# Side-chain substitutions in a helical minibinder against RuvA

A methionine near the end of the target chain, its hydrophobic side chain next door to a charged arginine, is the most distinctive residue of this site. The target is RuvA, a subunit of the Holliday junction branch migration complex.

Target sequence: MYEFISGEVADRTGTAVILDVGGVGYELIAPLGAAFPAKGSRAKVFTHFSVREDHQTLYGFPRREDRDLFRILLRVRGVGPSMALGILSGLSADDLTRAVVQEDLKALTRIKGVGKKTGEQILLDLRDKTALLAAVSGDMATVVTTTPDAPTTSSNVADAVTALISIGYSEKEAAKSVEKAAKDVGEEDLEALVRAAMRA

Starting minibinder, 79 residues: GPPASQKDFEDLMGKVTVAKRKAKRSATDRERIKFEKEAEGLLKDFLKKYRVSKEMRRNLEQMRRRLLMVIEILEEETQ

A model of the two together, with the target as the first chain:
Amino acid sequence: MYEFISGEVADRTGTAVILDVGGVGYELIAPLGAAFPAKGSRAKVFTHFSVREDHQTLYGFPRREDRDLFRILLRVRGVGPSMALGILSGLSADDLTRAVVQEDLKALTRIKGVGKKTGEQILLDLRDKTALLAAVSGDMATVVTTTPDAPTTSSNVADAVTALISIGYSEKEAAKSVEKAAKDVGEEDLEALVRAAMRA
Amino acid sequence: GPPASQKDFEDLMGKVTVAKRKAKRSATDRERIKFEKEAEGLLKDFLKKYRVSKEMRRNLEQMRRRLLMVIEILEEETQ
């Protein structure tokens, strides 16, 4: 129903933000410590609208990726909105994805309210959804190949490498081909970079 | 159909990558769905028009399936 709400931050608590939109105050329930703008600033908040028999709740997130991850977490058996917010309060989307890929139960059980059984259920249910996690986060395929020394050579470089991997290049081959192509055509035109990398 | 040339693959992947970038950078889920569908359509039309190796067909069909899954999830959440 609501994709996002834009307005002035009228108030913030540890777990909620209030947006003033044309004189209407929207209460948006958010992860603890979510990075919303300061009171008095404008904000665009990505939302999930939850309707129960006798309650309606708007959940709010500063980034689309956080909202999308929240929705994925809600699909995990035994994970409700409160636990999903707790997970997002303790882990970034990238950290959660990494924990699922590496089957890192300890990263999950460090989150308040996530015990061993629940952590194992999260790993099990999300194992089959790692492609979906990567698709909605946008940063995961790039992050999965991380050495810290290449984080910002270009977002175009990262996207081009991901494209080549998608069609069967190894990670090493893709990186080498894109690096060579970047020297030939530059990094500023993503389409040209991908085309050039495939010629190499 | 005719066999796809190397240039045909380059053109396809360039356009698909840009569409996925636009989807990633979209301001709304509806705009994101638009670009995800654009990427899926490019792959679908290419596989319909051209003959490709078994391995390349598998890779492109896998990409299509992932895009369709993302589209389905986003459409469910925007209703």

Structures and outcomes were computed rather than measured, with each change in predicted binding reflecting how a structure model scored that variant's interface. Every substitution was made in the binder, on the best design so far, called the parent.

## Candidate 1: arginine 66 to asparagine, glutamate 77 to leucine

Both positions lay in helix 3, with unknown contacts because the starting design could not be placed reliably on RuvA. The candidate ranked about level with the parent. Its placement was equally uncertain, and the parent stayed.

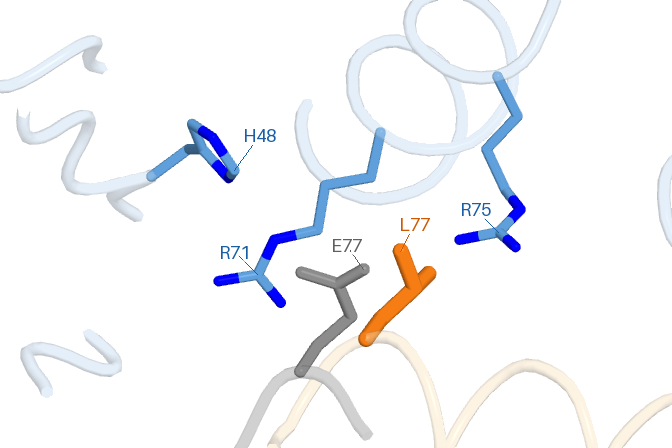
Glutamate 77 to leucine near target His48, Arg71 and Arg75, with the old side chain gray, the new one orange and target residues blue. The close-ups each come from a single predicted structure, whose polar contacts are dashed; the description keeps to bonds found in a majority of the models.

## Candidate 2: glutamine 6 to lysine, glutamate 10 to valine

These substitutions made helix 1 more positive at positions with no assignable partners. By the score, the pair was inferior, and it was dropped. No dependable pose emerged to explain why.

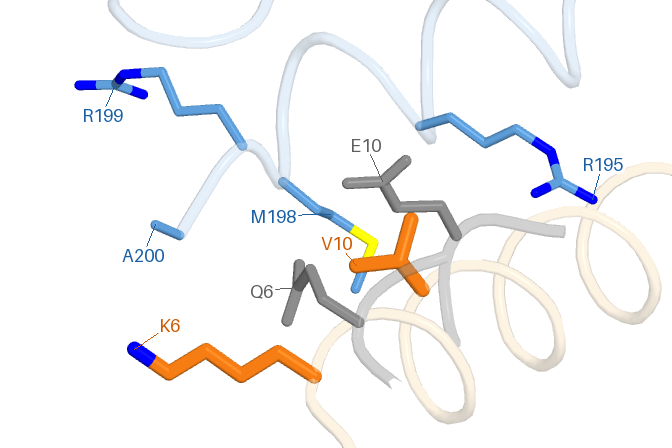
Glutamine 6 to lysine and glutamate 10 to valine, with target Arg195, Met198 and Arg199.

## Candidate 3: aspartate 11 to glutamate, methionine 13 to alanine

Also in helix 1, where contacts remained unknown, an acid was lengthened and a hydrophobic side chain cut back. This candidate ranked lower and was set aside. Losing hydrophobic surface may have hurt, but there was no reliable pose, and neither substitution was tested alone.

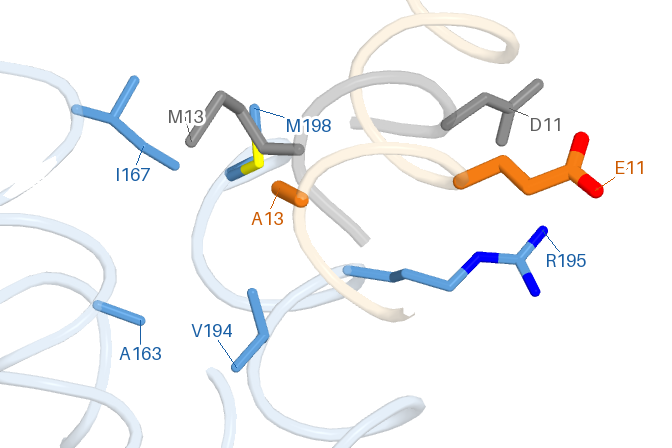
Aspartate 11 to glutamate and methionine 13 to alanine, with target Ile167, Arg195 and Met198.

## Candidate 4: aspartate 11 to glutamine, methionine 63 to tyrosine

Helix 1 lost a charge and helix 3 gained a ring, again at positions without known partners. The ranking was essentially unchanged. The binder still had no settled position, and the start remained the parent.

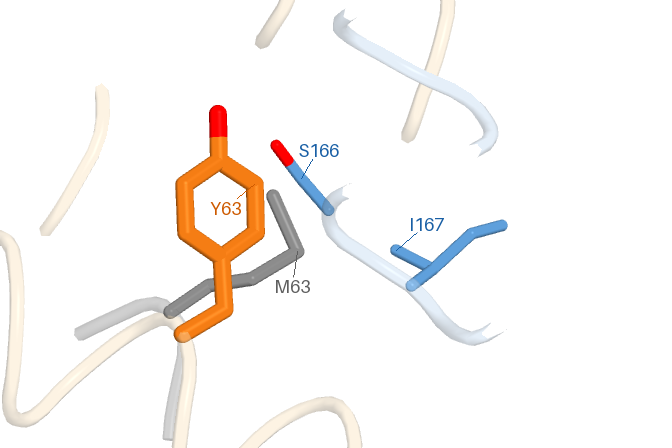
Methionine 63 to tyrosine, with target Ser166 and Ile167.

## Candidate 5: isoleucine 73 to phenylalanine

A branched helix 3 residue with undefined contacts became aromatic. The result was far superior by the score and became the parent. In a now credible pose, binder Phe73 lay against target Asp68, Arg71, Ile72, Arg75 and Leu132. The broad ring probably suited a patch formed by two hydrophobic residues and the aliphatic stems of the arginines.

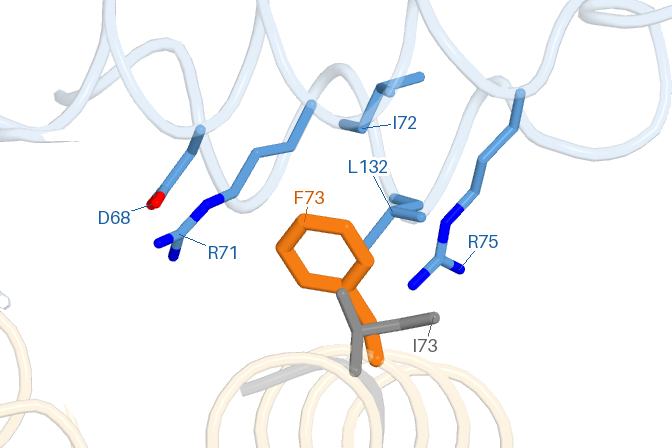
Isoleucine 73 to phenylalanine, with target Asp68, Arg71, Ile72, Arg75 and Leu132.

## Candidate 6: phenylalanine 73 to aspartate

The ring resting on target Ile72, Leu132 and their charged neighbors gave way to a small acid. This ranked far lower and was discarded. The binder shifted, putting its Asp73 against target Phe46 and losing a salt bridge to target Asp139 and backbone hydrogen bonds to target Arg64 and Glu3. Despite the nearby arginines, charge apparently could not replace the ring's packing.

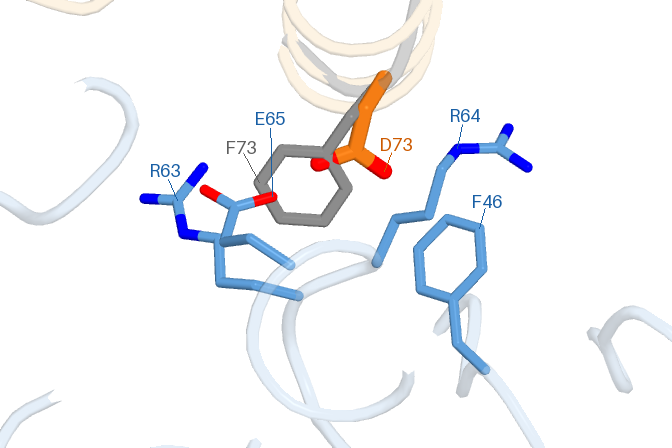
Phenylalanine 73 to aspartate, with the old binder overlaid on the new pose near target Phe46, Arg63, Arg64 and Glu65.

## Candidate 7: serine 26 to alanine, glutamate 36 to tyrosine

In a binder loop, Ser26 hydrogen-bonded through its backbone to target Arg64, while Glu36 in helix 2 had no consistent partner. The pair ranked higher and was carried forward. Binder Ala26 kept the bond, which needs no hydroxyl. Binder Tyr36 grazed target Asp139, and binder Lys24 gained packing against that same aspartate. Either substitution could have been responsible.

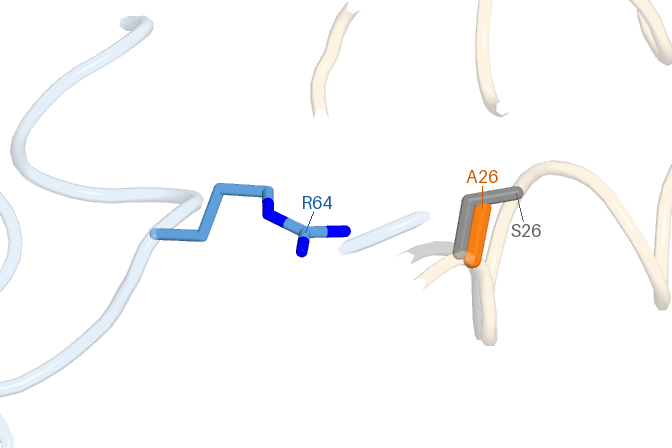
Serine 26 to alanine, with target Arg64.

## Candidate 8: methionine 69 to histidine

Binder Met69, in helix 3, rested against target Ala131 and Leu132. Histidine scored about the same, so methionine stayed. The new ring met target Lys129 and Leu132, while binder Lys24 lost its packing with target Asp139. Retaining the leucine contact may explain the tolerance.

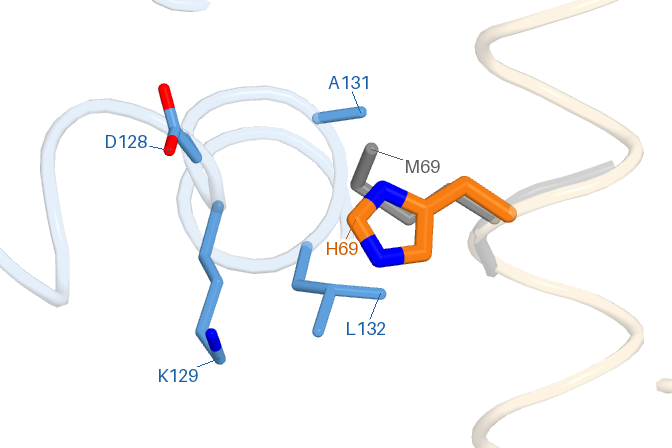
Methionine 69 to histidine, with target Lys129, Ala131 and Leu132.

## Candidate 9: phenylalanine 9 to tyrosine, threonine 28 to serine

Binder Phe9 in helix 1 only brushed target Met198, and the loop's Thr28 skimmed target Glu3 and Arg64. The score hardly distinguished this candidate from the parent, which was retained. Both new residues kept those marginal contacts, suggesting peripheral roles, although binder Glu10 lost its salt bridge to target Arg199.

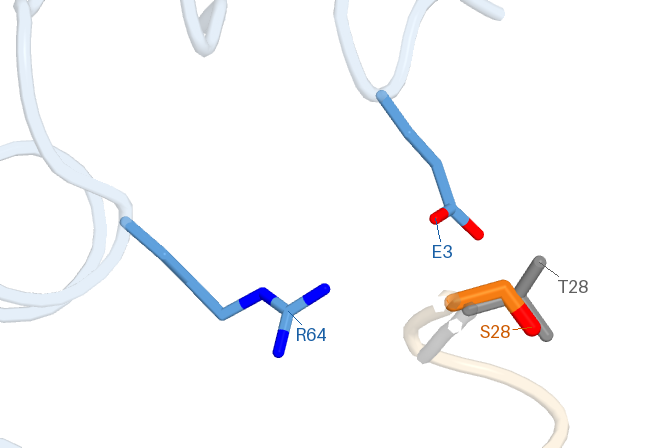
Threonine 28 to serine, with target Glu3 and Arg64.

## Candidate 10: arginine 21 to methionine

From helix 1, binder Arg21 formed a salt bridge with target Asp159, hydrogen-bonded to target Asn156 and the Ser155 backbone, and leaned on target Ser155 and Leu190. Methionine proved far inferior by the score and was rejected. It made only glancing contact with target Asp159 and Leu190, and binder Asp11 and Thr17 lost packing too. A long side chain was probably insufficient without the charged, hydrogen-donating guanidinium tip.

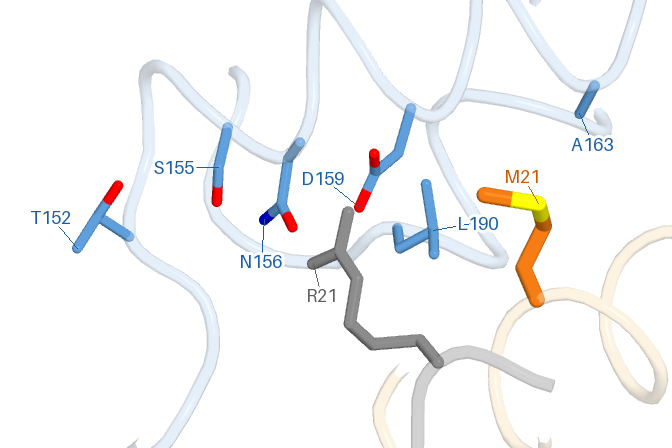
Arginine 21 to methionine, with target Ser155, Asn156, Asp159 and Leu190.

## Candidate 11: leucine 60 to isoleucine

Binder Leu60, in helix 3, just reached target Ile167. Its isomer ranked lower and was not kept. Ile60 had no persistent target contact. Binder Met63 gained packing against target Ile167, but helix 1 lost contacts with target Ala163, Arg195 and Met198. Branching at the beta carbon, less favorable in helices, may have disturbed the bundle.

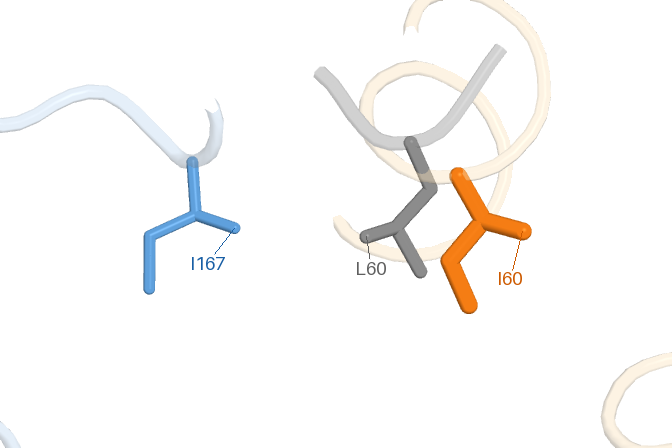
Leucine 60 to isoleucine, with target Ile167.

## Candidate 12: phenylalanine 73 to isoleucine, threonine 78 to leucine

In helix 3, binder Phe73 covered the patch around target Ile72 and Leu132, while binder Thr78 had no regular partner. The candidate ranked far lower, leaving the parent in place. Ile73 packed only against target Arg75, and Leu78 grazed target Glu3. The salt bridge to target Arg75 passed from binder Glu77 to binder Glu72. Given candidate 5, losing the ring was the likely main cause.

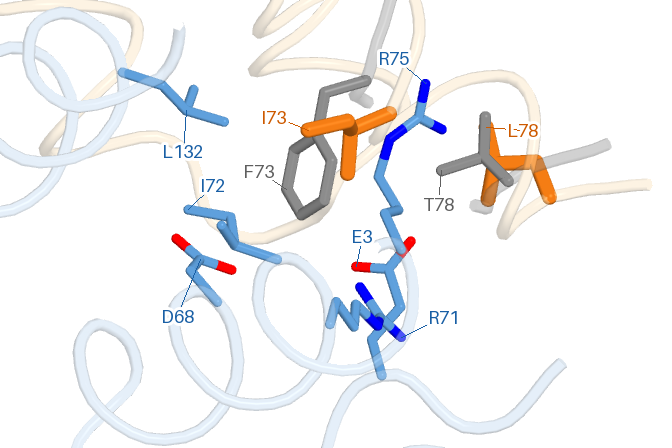
Phenylalanine 73 to isoleucine and threonine 78 to leucine, with target Glu3, Ile72, Arg75 and Leu132.

## Candidate 13: leucine 60 to valine

The binder leucine lightly touching target Ile167 was now shortened. Valine was inferior by the score, so leucine remained. Val60 held no lasting target contact. Although binder Val18 and Met63 gained packing, binder Gln6 and Glu10 lost interactions with target Arg195, Met198 and Arg199. Both beta-branched replacements thus altered helix 1 contacts, suggesting that this leucine helped position the helices.

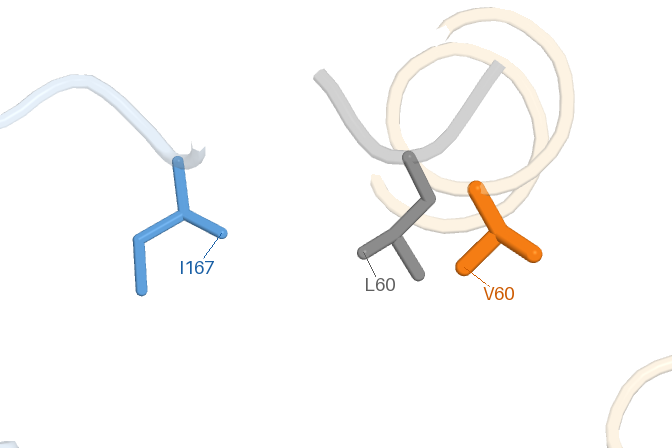
Leucine 60 to valine, with target Ile167.

## Candidate 14: arginine 66 to aspartate

This substitution reversed the charge of a helix 3 residue lying against target Ala131. It ranked higher and gave the next parent. Asp66 kept that contact, and binder Met69 reached target Lys129. Binder Lys24 traded packing against target Asp139 for a backbone hydrogen bond to target Arg64.

An acid may better suit the surroundings of target Lys129, though no salt bridge appeared. Neutral asparagine had made no evident difference in candidate 1, but it came with another substitution and an uncertain pose.

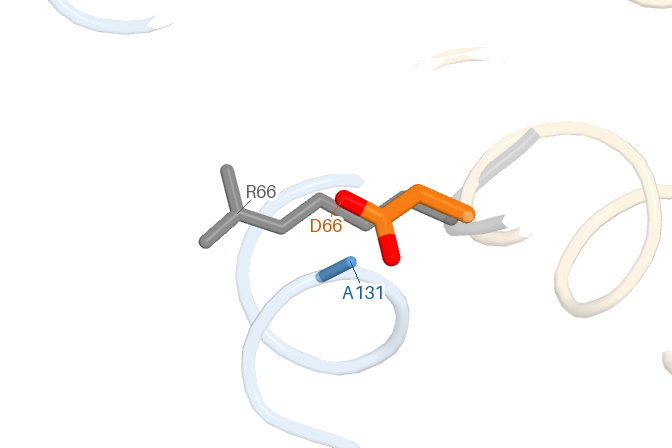
Arginine 66 to aspartate, with target Ala131.

## Candidate 15: phenylalanine 9 to leucine, methionine 13 to valine

In helix 1, binder Phe9 skimmed target Met198, and binder Met13 sat against target Ala163, Ile167 and Met198. The pair was superior by the score and was kept. Leu9 remained marginal, while Val13 nestled against target Ile167, Val194 and Met198. Compact valine may have fitted this hydrophobic patch while offering more surface than candidate 3's alanine, but neither substitution was isolated.

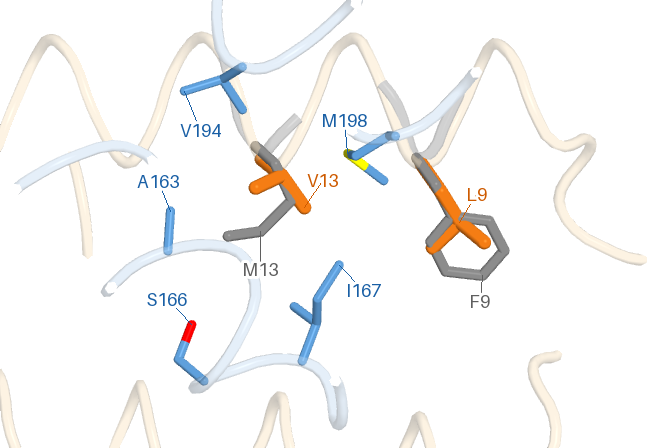
Phenylalanine 9 to leucine and methionine 13 to valine, with target Ala163, Ile167, Val194 and Met198.

## The final design

Candidate 15 was the best overall, ranking far higher than the start with a confidently predicted interface. It carried the new binder residues Leu9, Val13, Ala26, Tyr36, Asp66 and Phe73.

Final sequence: GPPASQKDLEDLVGKVTVAKRKAKRAATDRERIKFYKEAEGLLKDFLKKYRVSKEMRRNLEQMRRDLLMVIEFLEEETQ

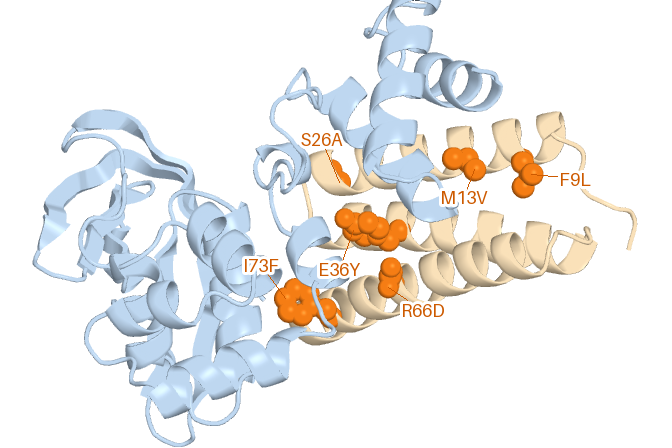
The final complex, with the target pale blue, the binder pale orange and side chains that differ from the start as orange spheres.

## What RuvA wants from a binder

The predictions most clearly favored two binder anchors: an aromatic ring at 73 against target Arg71, Ile72, Arg75 and Leu132, and an arginine at 21 for target Ser155, Asn156 and Asp159. They also favored leucine at binder position 60, aspartate at 66 and, as pairs, Leu9 with Val13 and Ala26 with Tyr36.

Around these, binder acids met target arginines in the final model, though none was tested alone. Binder Glu10 and Asp11 paired with target Arg199 and Arg195, respectively, while binder Asp29, Glu76 and Glu77 engaged the cluster of target Arg67, Arg71 and Arg75.

The predictions argued against a small acid or isoleucine at binder position 73, losing the charged tip at 21, and beta-branched side chains at 60.